Designing a nanobody against a Daphnia RNase H domain protein

The target is an RNase H type-1 domain-containing protein from Daphnia, possibly a single domain of it. Its site combines a helical face, bearing exposed hydrophobic side chains, with a neighbouring loop and strand that carry acidic residues. All structures and binding outcomes here are computed predictions, not measurements.

Target sequence: MYNQMHPDFTVDRNGYVIVYIDGACPGNGIQGARGGIGVWFGNNHPLNVSEPLRRHEFIHTNPTNQVAEIKAAIRACELLRNYGVERVVIFTDSQYLIDSITDWIFTWQSNGWRTYQGQPVVHKALYEELLFWTRDFDCVEWSHVPSHYNKADSLAKIGAESY

Starting nanobody: QVQLVESGGGLVQPGGSLRLSCAASGFTFSNHFMSWVRQAPGEGFEWVSSIFSSGGIYDGDSAKGRFTTSRDDAKNTLYLQMSNLQPEDTGVYYCATLVPIGRGRLKWSWGQGTQVTVSS

A model of the two together, with the target as the first chain:
Amino acid sequence: MYNQMHPDFTVDRNGYVIVYIDGACPGNGIQGARGGIGVWFGNNHPLNVSEPLRRHEFIHTNPTNQVAEIKAAIRACELLRNYGVERVVIFTDSQYLIDSITDWIFTWQSNGWRTYQGQPVVHKALYEELLFWTRDFDCVEWSHVPSHYNKADSLAKIGAESY
Amino acid sequence: QVQLVESGGGLVQPGGSLRLSCAASGFTFSNHFMSWVRQAPGEGFEWVSSIFSSGGIYDGDSAKGRFTTSRDDAKNTLYLQMSNLQPEDTGVYYCATLVPIGRGRLKWSWGQGTQVTVSS
């Protein structure tokens, strides 16, 4: 139970709190690459996030767009948990993230985390963490938005530049 | 239609043990992580643990060291072995899973719960 007054969240017609997420990863998996996350709840919203990926989070692996995207989603869920949000719609321009978390993960959990070609799924631990962070919501919707309409885009890019 | 049926609750003295079961049907059980959640009288829901079919177990603070979560995918059954029970463990225990319901939506599906009462 949260004792902080809820900030004014935007909700859709079905009562889902609206959040946009984005990840930025200049250099995408190359050594020395930078990563950042953006989480957007509204114009000048006090909970908006623009953060770099932390060094220890990728010191043994290079950051990729996938890492940044998953981490942005985790951060959004983590924040909303503190405010007792029960229904959320998460907008992302990553169709791969959407397909992964809404469909493929259910096959992966039963097949030892392998792609259809038999290769190990990259970022198993991050996908498990994301699924775990949805535990407090009654319902989570994942929705695609084209990248130039993604409200979190600039927050993610600024976060990647904040090293 | 997803169905989750918990059983194995009951009255137990402090320090005692119980084993809860959750029979699952209406979905491919081995494709889903499963969770235990509890609600004490007059309180909100508390997450107890989650278990992935091919991966890790995630325990809440209340479960660490006392509760063991397991699953049998062949029997479509989730288990919670509880030991050293204390009065604060009293509540209704639910199993739950996250189910796709179309249009990119995932919704928690819950059982009806099983009552655990710890008292002298």

Numbering is sequential along each chain and follows no antibody scheme. At the start, the binder's CDR1 lies against target Phe106, Gln109, Ser110 and Leu131, while CDR2 and framework Trp47 cover the helix around target Phe132. CDR3 pairs its backbone with target Asp138, Val140 and Trp142. Each mutant is made from the baseline, the best design so far, and compared with it.

The first mutant changes binder Lys107 to Pro, and its predicted effect is to reduce binding greatly. No reliable bound structure emerges. The lysine forms a salt bridge with target Asp138; proline removes that charge and may also distort the paired CDR3 backbone.

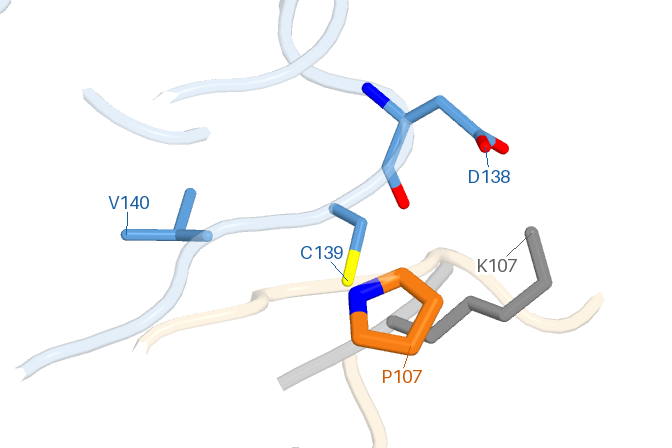
Lys107 to Pro, overlaid on the baseline pose near target Asp138, Cys139 and Val140, with the old side chain gray, the new one orange and target residues blue. Here and below, any dashes link polar atoms that lie close in one sampled model; the description keeps to bonds found in a majority of the models.

Changing binder Phe52 to Asp and Leu106 to Pro strongly disfavors predicted binding, and the complex cannot be placed with confidence. Phe52 normally rests on target Gln109, Glu128 and Leu131, while Leu106 makes a backbone hydrogen bond with target Val140. Aspartate replaces a nonpolar ring with a charge and proline lacks an amide hydrogen, so either could be responsible.

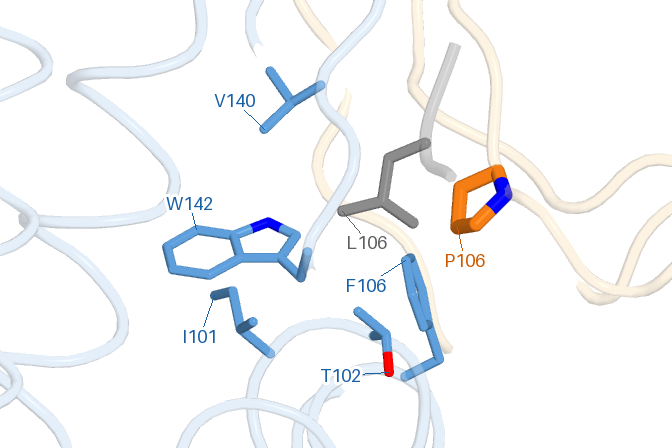
Leu106 to Pro, overlaid on the baseline pose near target Ile101, Phe106 and Val140.

The binder is next modified by Ser30 to Glu and Asn31 to Arg, and its predicted affinity rises. Glu30 settles against target Ser110, which the serine only grazes. Arg31 keeps the contact with target Phe106 and trades a hydrogen bond to Ser110 for one from its backbone to Gln109. Longer side chains may fit this helix better, though neither edit is tested alone. Both enter the baseline.

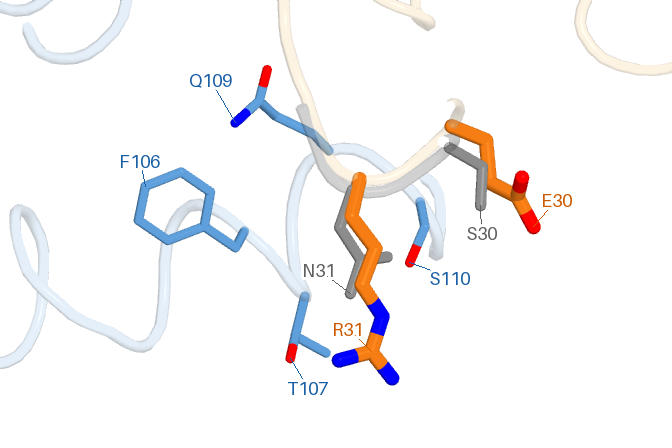
Ser30 to Glu and Asn31 to Arg, beside target Phe106, Gln109 and Ser110.

With Glu30 to Trp and Leu106 to His, the binder is predicted to rank far below the baseline. The original residues touch target Ser110 and Phe106, respectively. Bulk at the first position or polarity at the second may be to blame, but the modelled complex is too uncertain to tell.

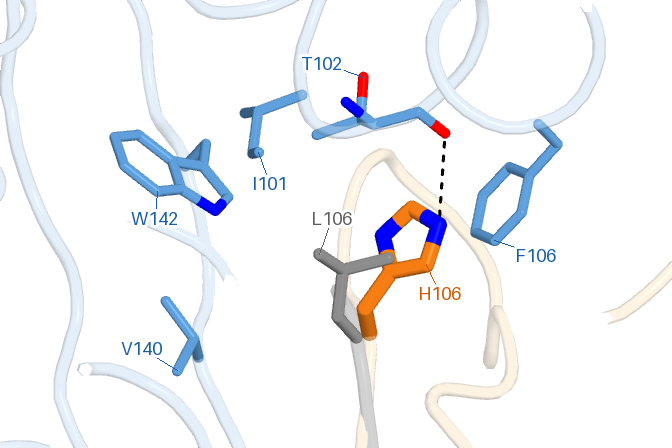
Leu106 to His, near target Ile101, Phe106 and Val140.

In the predictions, binder His32 to Gln with Gly104 to Met appears to compromise binding severely, leaving no dependable structure. His32 ordinarily leans on target Phe106, and Gly104 pairs with the backbone of target Trp142. A side chain at 104 might crowd that pairing, but the two effects cannot be separated.

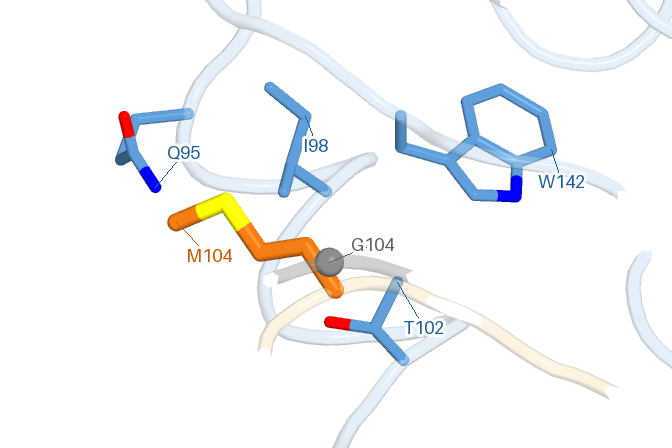
Gly104 to Met, near target Ile98, Thr102 and Trp142.

With binder Ser53 to Ala in place, predicted binding is weaker than the baseline's. In this baseline the serine only brushes target Gln109, whereas alanine sits against it. The contacts do not explain the loss.

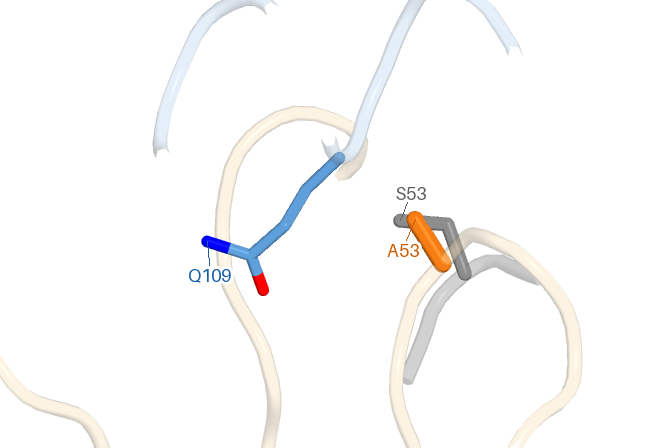
Ser53 to Ala, beside target Gln109.

What binder Gly56 to Thr does to predicted binding is improve it. Glycine has no stable contact, while threonine both touches target Glu128 and hydrogen bonds to it. A short hydroxyl side chain seems well matched to this carboxylate. Although binder Trp108 loses its packing against target Thr134, the edit is carried forward.

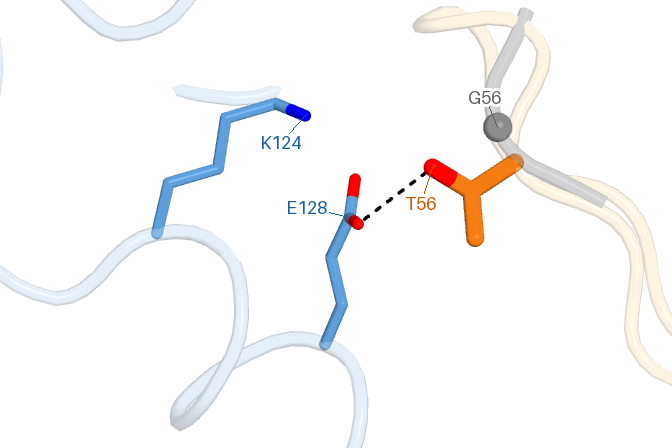
Gly56 to Thr, near target Lys124 and Glu128.

Tyr58 to Met, within the binder's CDR2, disfavors binding in the model. Methionine keeps the contact with target Phe132 and adds one with Glu128. The extra contact probably fails to replace the fit of one aromatic ring against another.

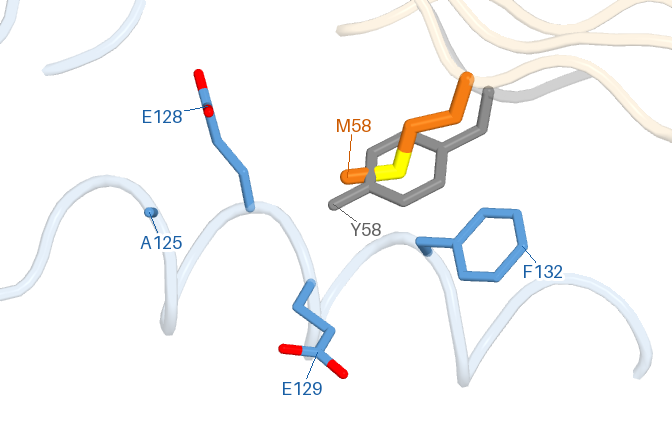
Tyr58 to Met, near target Glu128 and Phe132.

When the binder is modified by Phe52 to Tyr, its computed affinity falls sharply. Tyrosine gains a hydrogen bond to the backbone of target Glu128 but leaves Leu131. Among other shifts, binder Ser54 and Thr56 both lose their hydrogen bonds to Glu128. One added hydroxyl apparently unsettles the surrounding loop.

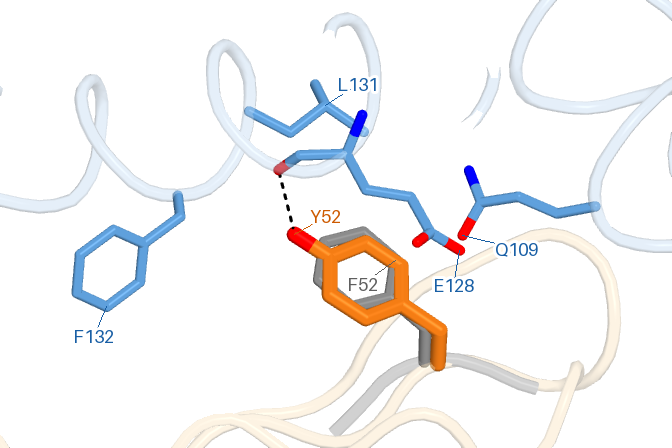
Phe52 to Tyr, among target Gln109, Glu128, Leu131 and Phe132.

With Thr56 to Arg, the binder is expected to rank far below the baseline. Arginine forms a salt bridge with target Glu128 in place of threonine's hydrogen bond and packing. A close fit seems to matter more here than complementary charge.

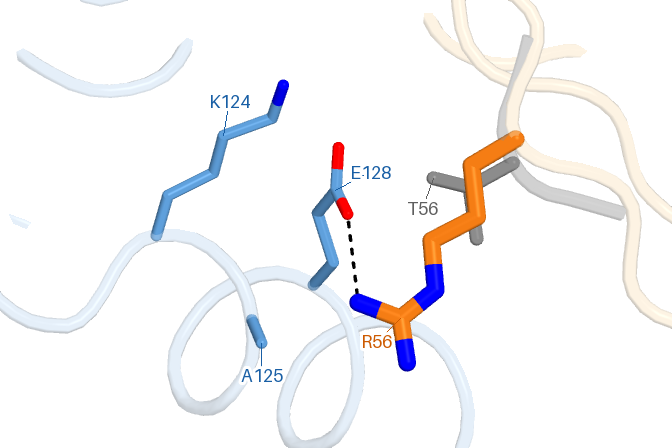
Thr56 to Arg, near target Lys124, Ala125 and Glu128.

As modelled, binder Phe33 to Ile with Leu106 to Phe appears to damage binding badly, and no trustworthy arrangement is found. In the baseline, Phe33 touches target Leu131 and Leu106 touches target Phe106. Both edits reshape a hydrophobic contact, and this mutant alone cannot say which matters.

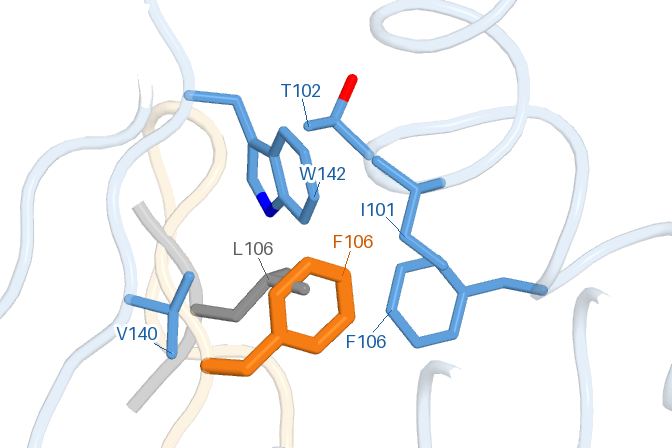
Leu106 to Phe, near target Ile101, Phe106 and Trp142.

With binder Leu106 to Phe and Lys107 to Asp in place, predicted binding is much weaker, again without a settled structure. The ring may be too bulky for leucine's place, and aspartate would put a like charge beside target Asp138, the lysine's salt bridge partner.

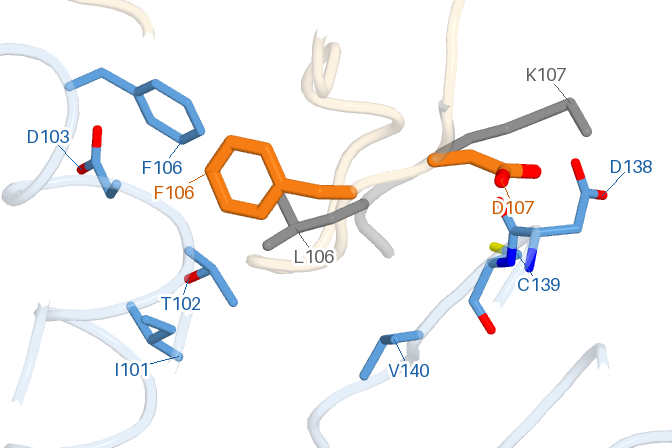
Leu106 to Phe and Lys107 to Asp, overlaid on the baseline pose near target Phe106, Asp138 and Val140.

The effect of binder Pro100 to Phe is a large reduction in predicted binding. Proline rests on target Phe106, whereas phenylalanine meets Thr102 instead. The edit may cost both a useful contact and the rigidity that shapes CDR3.

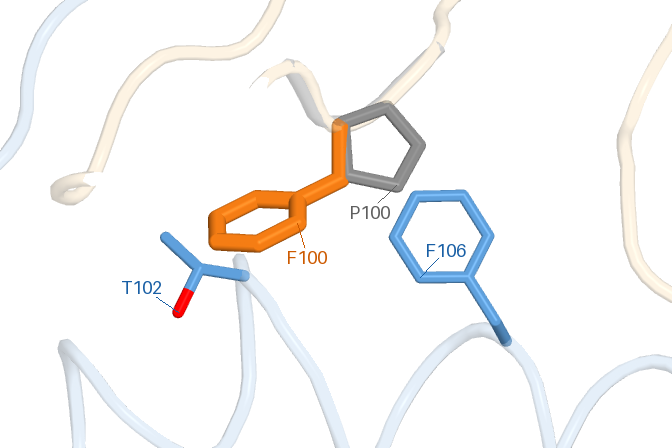
Pro100 to Phe, near target Thr102 and Phe106.

Binder Tyr58 to Leu together with Leu106 to Met strongly disfavors modelled binding. Leu58 still touches target Phe132, and Met106 keeps its backbone bond and its contact with target Phe106 while adding packing against Thr102 and Val140. Elsewhere, binder Thr56 loses its hydrogen bond to target Glu128, and binder Arg105 comes away from target Tyr16 and Cys139. These indirect losses may explain the result, which cannot be assigned to either edit.

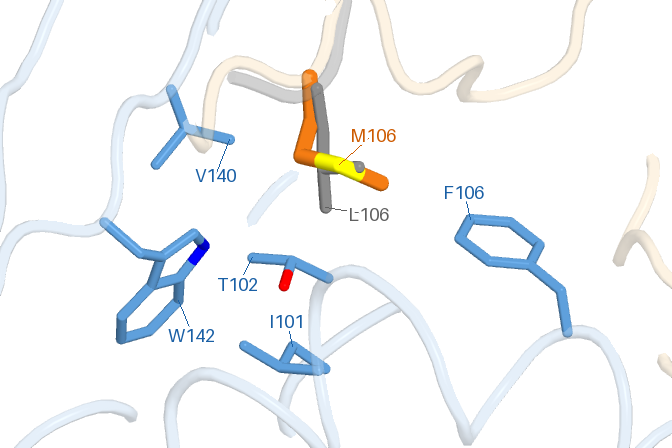
Leu106 to Met, near target Thr102, Phe106 and Val140.

The binder is then modified by Phe33 to Ile alone, and its predicted affinity rises. Isoleucine preserves the backbone hydrogen bond to target Gln109 and the contact with Leu131. Binder Trp108 gains packing and a hydrogen bond with target Thr134, giving up its bond to the Phe137 backbone and its packing against Asp138. The smaller residue may let the interface settle differently, and it joins the baseline. This also points to Leu106 to Phe as the likely culprit when the two were combined.

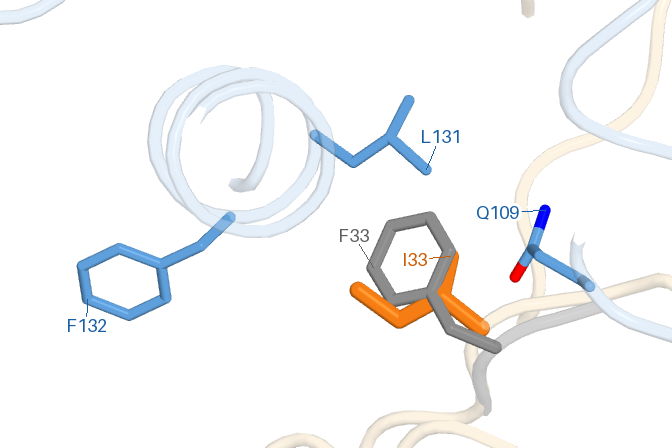
Phe33 to Ile, near target Gln109, Leu131 and Phe132.

With Trp108 to Leu, the binder falls far below the baseline in the predictions. Leucine retains the backbone pairing with target Asp138 but lies against Phe137 and Asp138 instead of Thr134 and Arg135. Tryptophan's hydrogen bonds to Thr134 vanish, as do those from CDR2 to target Glu128. The large indole, which can both pack and donate a hydrogen bond, probably serves as an anchor.

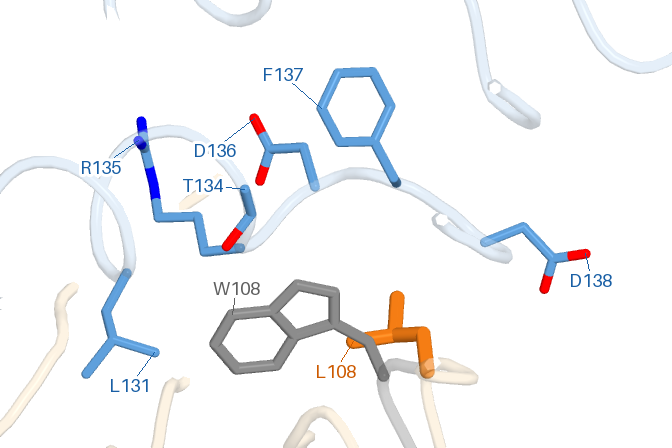
Trp108 to Leu, near target Thr134, Arg135, Phe137 and Asp138.

By computation, binder Arg105 to Gly appears to compromise binding. Arginine lies across target Tyr16, Cys139 and Glu141 and forms a salt bridge with the last. Glycine scarcely reaches the strand, and its flexibility may add to the cost.

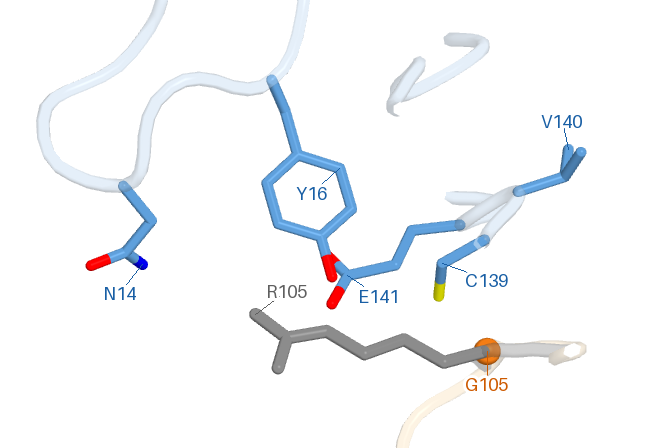
Arg105 to Gly, near target Tyr16, Cys139 and Glu141.

The best design overall carries Ser30 to Glu, Asn31 to Arg, Phe33 to Ile and Gly56 to Thr. It is predicted to bind far better than the start, with a confidently modelled interface.

Final nanobody: QVQLVESGGGLVQPGGSLRLSCAASGFTFERHIMSWVRQAPGEGFEWVSSIFSSGTIYDGDSAKGRFTTSRDDAKNTLYLQMSNLQPEDTGVYYCATLVPIGRGRLKWSWGQGTQVTVSS

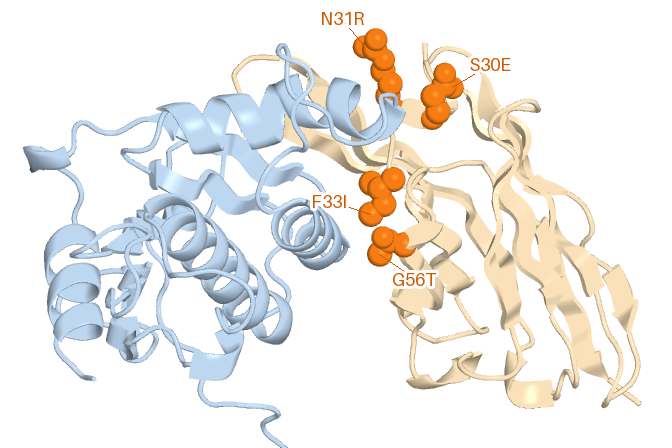
The final complex, with the target pale blue, the binder pale orange and the side chains that differ from the start as orange spheres.

Against this target, the predictions favor a CDR3 whose positions 104, 106 and 108 pair with the backbone of target Trp142, Val140 and Asp138. They favor positive side chains at binder 105 and 107, facing target Glu141 and Asp138, along with proline at 100 and tryptophan at 108. Binder Gly104 and Leu106 also look worth keeping, although they were changed only alongside other edits.

On the helical face, the predictions favor binder Glu30 and Arg31 as a pair, isoleucine at 33 and phenylalanine at 52 against target Leu131, a short hydrogen bond donor at 56 for target Glu128, and an aromatic ring at 58 for target Phe132. They prefer serine to alanine at binder 53. They disfavor proline within the paired stretch of CDR3, trimming its large side chains, a hydroxyl on the ring at 52 and a long charged residue at 56, even where the edit offers a new contact.